Researcher: The target is ferrous iron transport protein A from a Clostridiaceae bacterium: MEPLETKLTLSDIPNGKSAVITEVIAEDGMRRRLQDLGFIVGNNVDSLNTAAIGDLTAYRINGTVIAIRKDDTDNILVEEINV

The starting design is a 73-residue minibinder: MSEEERDMAKIYAYTYFVGFELLMKKGKYDEKLKKEMKEIGNKALELLEKAGEEELAKIIKEMREEFEKKINQ

Folding the sequences together gives this model.
């Protein structure tokens, strides 16, 4: 039986793995900018590397590299690919 | 708008910070990543200076100097 954690967020995706965005909990400013960059429902995102400083993780989306703070990735819901 | 530009500046600065740590920790100079880092750093500086974020822009300039010294040695 797999763990029944409530929601899978982008923060939960291990480096080197991919996910599909299922919901973006939009607030002001930053998340709208991330949506403009491709962090939208249905898009694939690859988790690349997490920095030791600043709670930042780099993702590849739409062929570009974008780093995002944990505060924002905690509010982007995903499904892990290869289920 | 200045607020939107500030948010974009933060995104590019964050991306530069993470890429800098990856390359400096790994010591590996992938040509694709090197090119991405140069472009990301240029964009971050452009937006930070436009938004009046002089202290962050100075930090990015110093990091870029260190990065480019290392990759050119």
């Amino acid at each position: 039986m797999e763990p029944l954690e409530t929601k899978l967020t982008l923060s939960d995706i291990p480096n080197g793995k991919s996910a599909v965005i299922t919901e973006v909990i939009a607030e002001d400013g930053m998340r709208r900018r991330l949506q403009d960059l491709g962090f939208i429902v249905g898009n694939n995102v690859d988790s690349l590397n997490t920095a030791a400083i600043g709670d930042l993780t780099a993702y590849r989306i739409n062929g570009t590299v974008i780093a995002i703070r944990k505060d924002d990735t905690d509010n982007i819901l995903v499904e892990e690919i290869n289920v | 708008m200045s607020e939107e530009e500030r948010d974009m500046a933060k995104i590019y600065a964050y991306t530069y910070f993470v890429g800098f740590e990856l390359l400096m920790k790994k010591g590996k100079y992938d040509e694709k990543l090197k090119k991405e880092m140069k472009e990301i750093g240029n964009k971050a500086l452009e937006l930070l200076e436009k938004a009046g974020e002089e202290e962050l822009a100075k930090i990015i300039k110093e990091m870029r100097e260190e990065f480019e010294k290392k990759i050119n040695q």

Where does it sit?

Modeller: Its first helix lies across the target's helical residues M30, R33, L34 and L37, the strand residues L56, V65, I66, A67 and R69, and the loop residue A51. All structures and binding outcomes here are computed predictions, not measurements.

Researcher: What does Y14R+L33M do? Binder Y14 rests on target L56, A67 and R69, while L33, in the second helix, has no steady contact.

Modeller: Predicted affinity falls, and no reliable pose emerges. Losing the ring's packing may matter, but either change could be responsible.

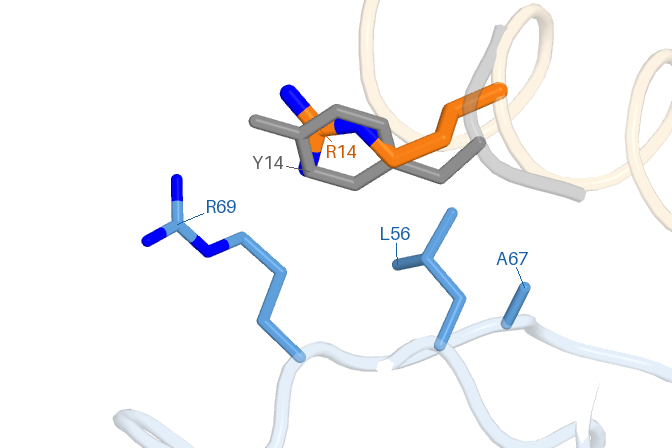
Y14R beside target L56, A67 and R69, with the old side chain gray, the new one orange and target residues blue. Dashes in these pictures mark polar contacts in a single prediction; only those that persist from model to model count as bonds in the text.

Researcher: And G19R+E21D? In the first helix, G19 makes no lasting contact and E21 meets target A51.

Modeller: Predicted affinity rises sharply, making this the working design. R19 hydrogen-bonds to target N49 and packs on V65, despite the target's positive R60 nearby. Binder V18 gains a backbone hydrogen bond to N49, while D21 only grazes A51. Arginine's reach probably helps, though the changes are not separated.

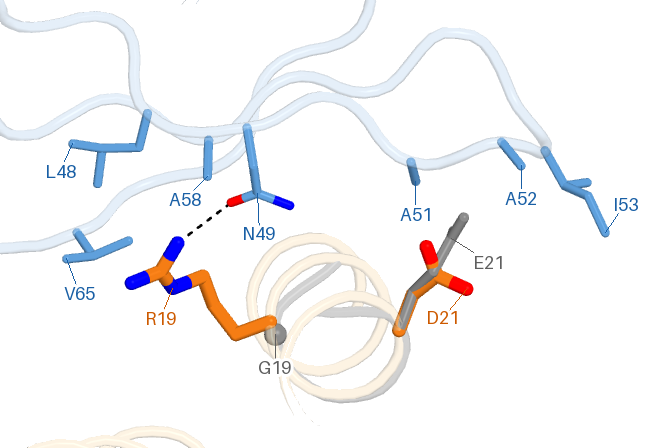
G19R+E21D near target N49, A51 and V65.

Researcher: How about D7S+Y14A? D7 lies against target R33, and Y14 against target L56 and R69.

Modeller: Predicted affinity is much lower, with no dependable pose. Both side chains shrink, plausibly giving up a favorable charge and a broad packing surface.

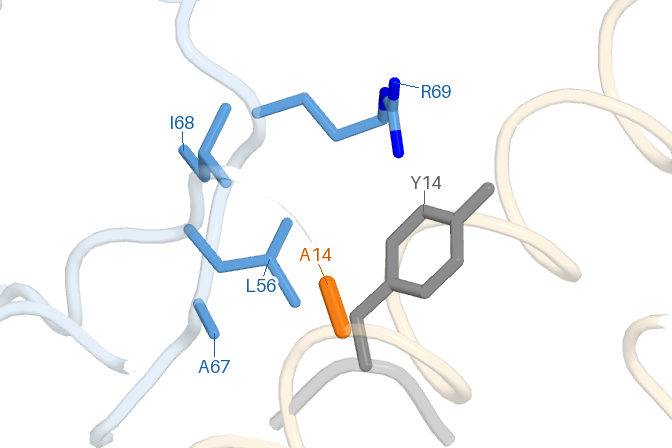
Y14A with target L56, A67 and R69.

Researcher: Take R19V+L22P. Binder R19 touches target N49 and V65, and L22 leans on that same N49.

Modeller: Predicted affinity falls. V19 just brushes target A58 and V65, and P22 hardly reaches N49. Valine's side chain cannot hydrogen-bond and proline tends to disrupt helices, which may outweigh new salt bridges to target R33 and R60.

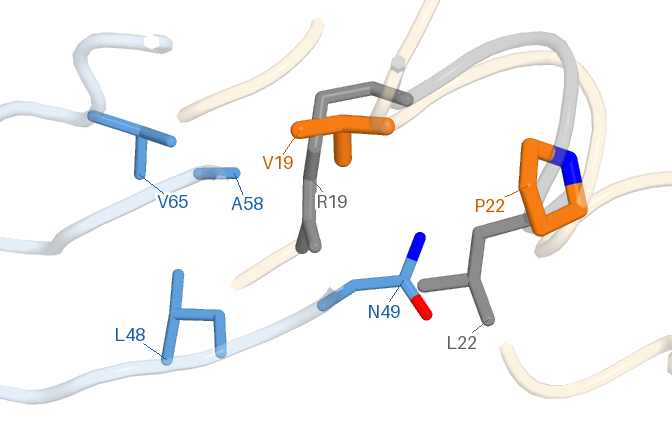
R19V+L22P near target N49, A58 and V65.

Researcher: What about R19K+E36D? R19 bonds to target N49, and both it and the second helix's E36 pack on target V65.

Modeller: There is a large fall in predicted affinity. K19 scarcely touches V65, D36 loses contact, and both hydrogen bonds to N49 disappear. Binder T15 also slips off target V65 and I66. Keeping the charges is evidently not enough, so reach and bonding geometry probably matter.

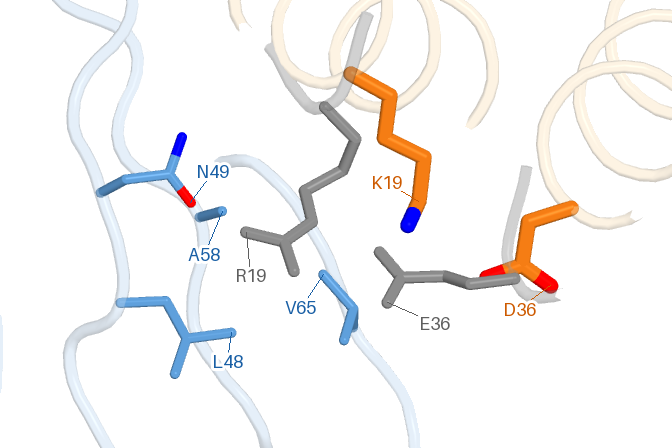
R19K+E36D with target N49, A58 and V65.

Researcher: Consider Y14R+E68L. Y14 packs on target L56 and R69, and E68, in the third helix, has no steady contact.

Modeller: Predicted affinity is higher, and both changes join the working design. R14 keeps both contacts despite sharing R69's charge, and binder T15 now packs on target A67. L68 stays off the interface. Arginine's long stem may stand in for the ring. Y14R fared differently before, with another partner change and background, so it cannot take sole credit.

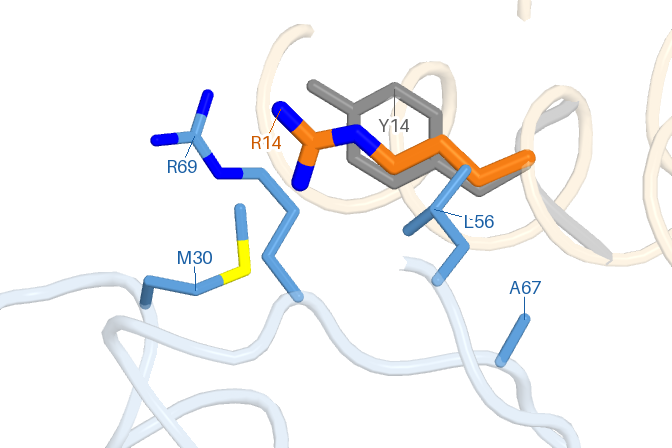
Y14R beside target L56, A67 and R69.

Researcher: What happens with L22A+E36N? L22 covers target N49, and E36 contacts target V65.

Modeller: Predicted affinity falls steeply, and the binder finds no convincing placement. Both replacements are shorter and may leave this end of the site poorly covered.

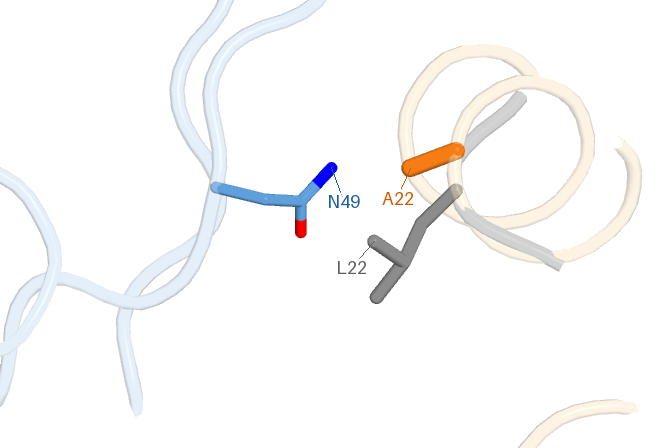
L22A near target N49, overlaid on the earlier design's pose.

Researcher: And R14Y+D21E+L22V? R14 touches target L56 and R69, D21 touches target A51, and L22 target N49.

Modeller: Predicted affinity is lower. All those contacts survive, and E21 even adds a hydrogen bond to the backbone of target A52. Binder T15 loses its packing on target A67, but the contacts do not clearly explain the result.

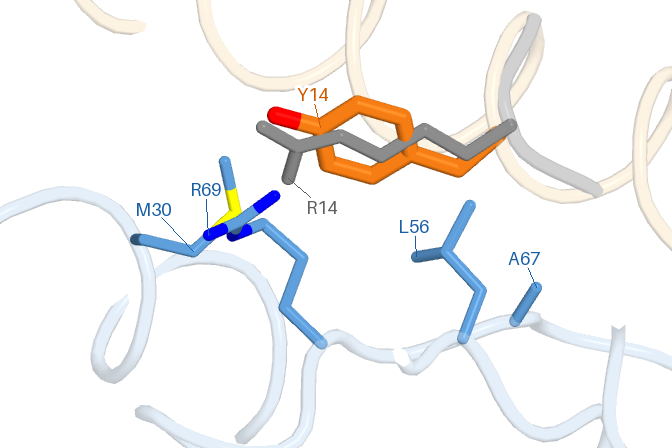
R14Y with target L56, A67 and R69.

Researcher: How does I11Y+T15Y fare? Mid-helix, I11 nestles among target M30, L34, L37 and I66. T15 packs on target V65, I66 and A67, and hydrogen-bonds to A67's backbone.

Modeller: Predicted affinity is far lower, without a trustworthy pose. Two large rings probably crowd a close-fitting surface, and tyrosine's hydroxyl is likely too far out to replace threonine's bond.

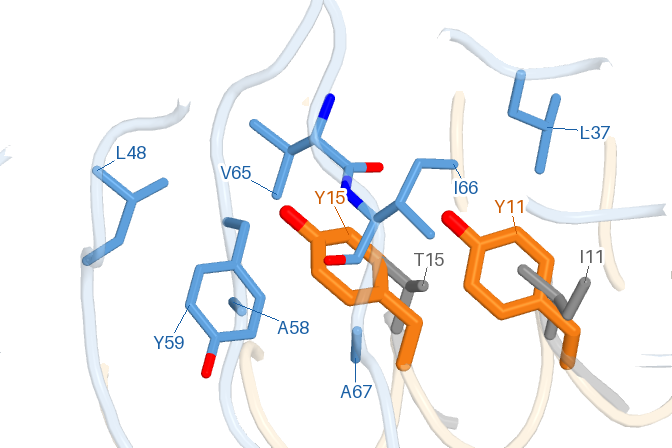
I11Y+T15Y near target L37, V65, I66 and A67, overlaid on the earlier design's pose.

Researcher: What of D7L+K10R? D7 packs on target M30 and R33 and forms a salt bridge with R33. K10 only skims M30.

Modeller: Predicted affinity falls a long way, and the pose is uncertain. Leucine cannot pair with R33, and the change leaves the binder more positive beside it, a plausible cause.

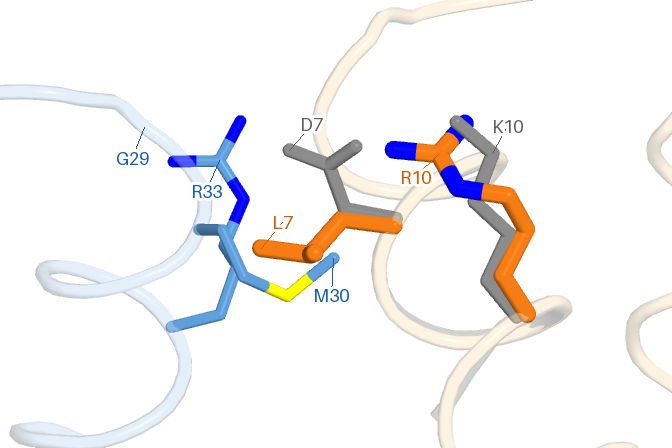
D7L+K10R near target G29, M30 and R33, overlaid on the earlier design's pose.

Researcher: Now E4N+R19M. E4 lies on target R33, near the target's like-charged D36. R19 packs on target L48 and V65 and bonds to N49.

Modeller: Predicted affinity falls. N4 loses contact, and binder D7 and M8 no longer pack on target R33. M19 packs on target L48, A58 and V65, while binder D21 takes over bonding to N49. The loosened start of the helix may be the cost, though losing arginine could contribute.

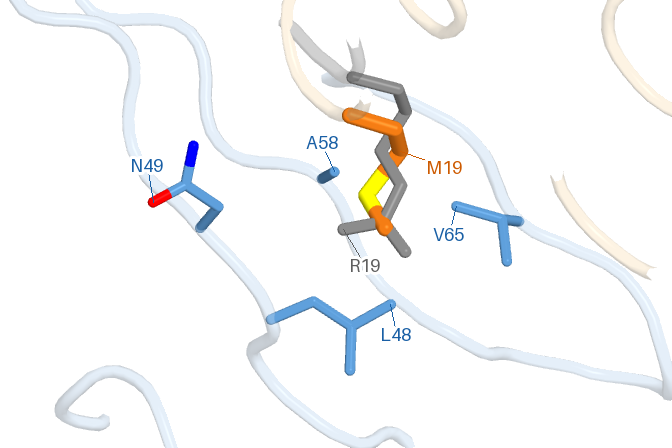
R19M with target L48, N49, A58 and V65.

Researcher: And A9L+V18I+R19T? A9 has no steady contact. V18 sits among target N49, A51, L56, A58 and A67, its backbone bonding to N49. R19 reaches target L48, N49 and V65.

Modeller: Predicted affinity is much lower, and no pose is credible. Isoleucine may overfill a snug spot and threonine lacks arginine's reach, but none of the changes is isolated.

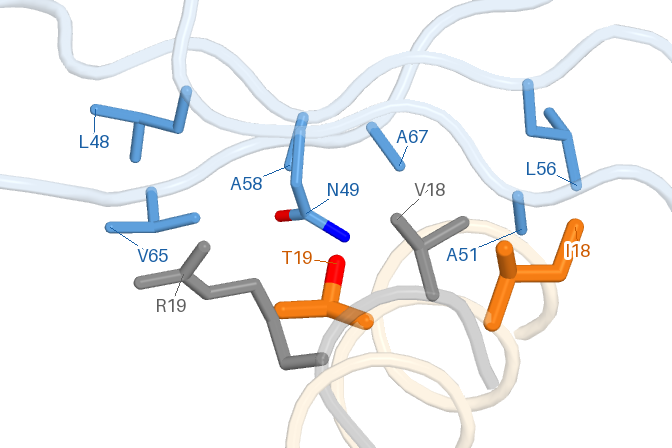
V18I+R19T near target N49, L56, A58 and V65, overlaid on the earlier design's pose.

Researcher: What does I11L+L22M give? I11 contacts target M30, L34, L37 and I66, and L22 contacts target N49.

Modeller: Lower predicted affinity. L11 keeps M30 and L34 but loses L37 and I66, while M22 still meets N49. Despite some new contacts elsewhere, this suggests the hydrophobic patch prefers isoleucine's branching.

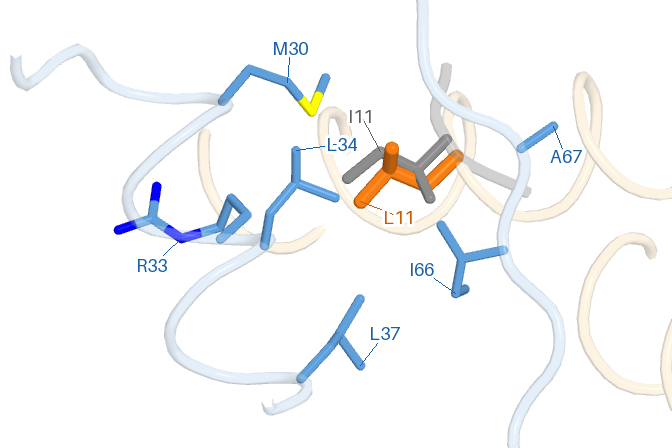
I11L among target M30, L34, L37 and I66.

Researcher: How about A9L+Y12F+A13G, all in the first helix? A9 and A13 make no steady contact, and Y12 grazes target L37.

Modeller: Predicted affinity rises strongly, and all three enter the working design. F12 lightly touches target L37 and I66, while L9 and G13 stay off the target. Binder D7 gains a hydrogen bond to the backbone of target M30, and binder I59 packs on target I53, although T15 loses its packing. The helix may settle differently, since the new side chains' own contacts explain little.

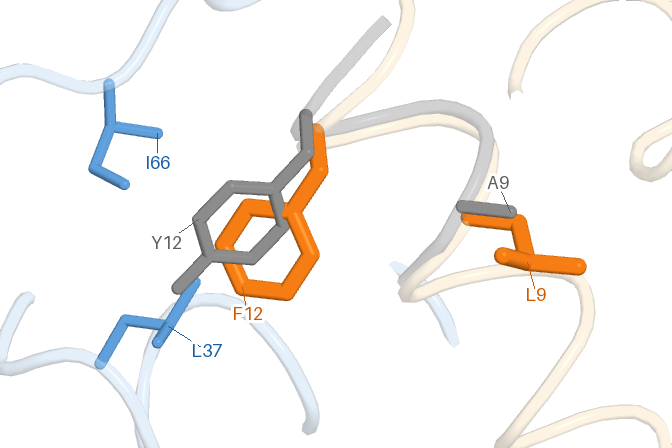
Y12F and A9L near target L37 and I66.

Researcher: Consider I11H+F17Y. I11 packs on target M30, R33, L34, L37 and I66, and F17 on target L56.

Modeller: Predicted affinity falls heavily, leaving no reliable pose. A polar, flat histidine probably suits that greasy patch poorly, though the added hydroxyl on binder residue 17 may contribute.

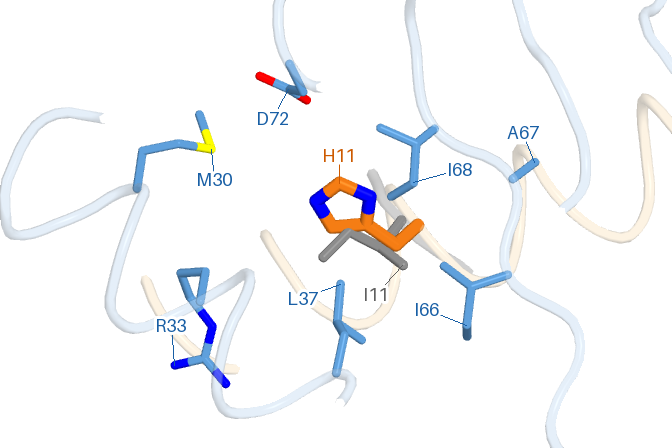
I11H near target M30, R33, L37 and I66.

Researcher: And L56I+I59T, in the third helix? Binder L56 brushes the target's G54 and L56, and binder I59 rests on target I53.

Modeller: Predicted affinity is essentially unchanged, so the working design stays. Binder I56 still grazes target L56, and T59 still packs on I53. This edge of the interface seems tolerant.

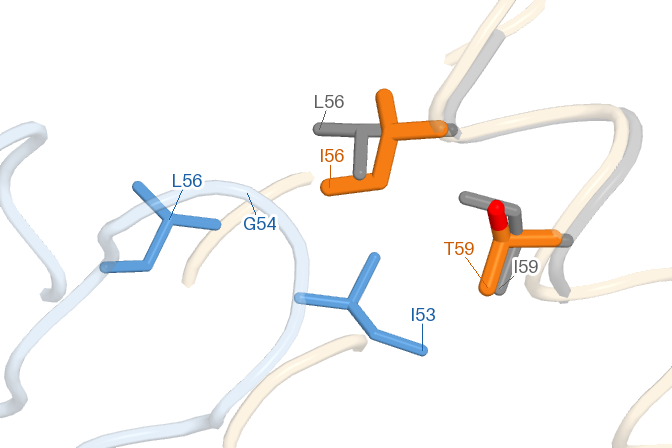
L56I+I59T beside target I53, G54 and L56.

Researcher: What about V18A+D21I? V18 packs on target L56 and A67, and D21 on target A51.

Modeller: Predicted affinity is far lower, and the placement is unreliable. Alanine may leave a gap, while isoleucine puts a bulky nonpolar group where an acid sat.

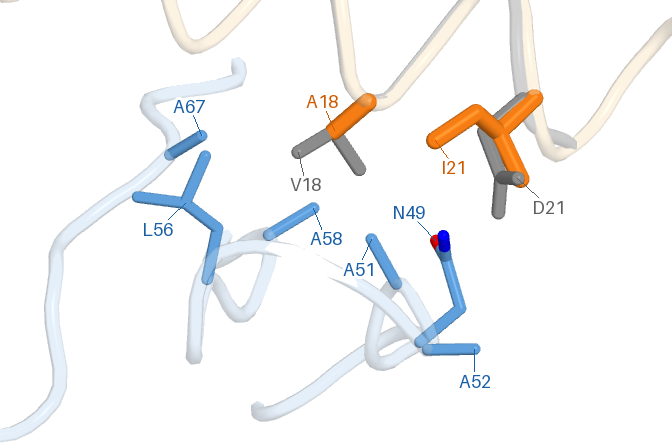
V18A+D21I near target A51, L56 and A67, overlaid on the earlier design's pose.

Researcher: Which design comes out best overall?

Modeller: The candidate carrying A9L+Y12F+A13G+Y14R+G19R+E21D+E68L. Its predicted affinity is far higher than the starting design's, and its modelled interface is confident. Its sequence is: MSEEERDMLKIFGRTYFVRFDLLMKKGKYDEKLKKEMKEIGNKALELLEKAGEEELAKIIKEMREEFLKKINQ

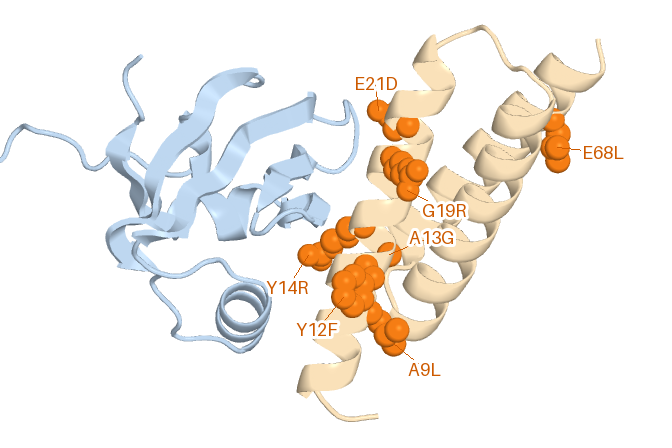
The final complex, with the target pale blue, the binder pale orange and side chains that differ from the start as orange spheres.

Researcher: So what does this target want from a binder?

Modeller: The predictions favor one helix carrying most of the interface. Binder I11 fills the patch of target M30, L34, L37 and I66, flanked by the binder's M8 and K10. Acids at binder positions 4 and 7 suit the area around target R33 and M30. Compact T15 bonds to the backbone of target A67, and V18 fits between target L56 and A67. Binder R14 and F17 cover target L56, while D21 and L22 meet target A51 and N49. Arginine is favored at binder position 19, though it makes no steady contact in the final model.

The predictions disfavor rings at binder positions 11 and 15, resizing V18, shortening L22 or E36, and removing the acids near target R33. Every candidate combines changes, so these preferences remain inferences.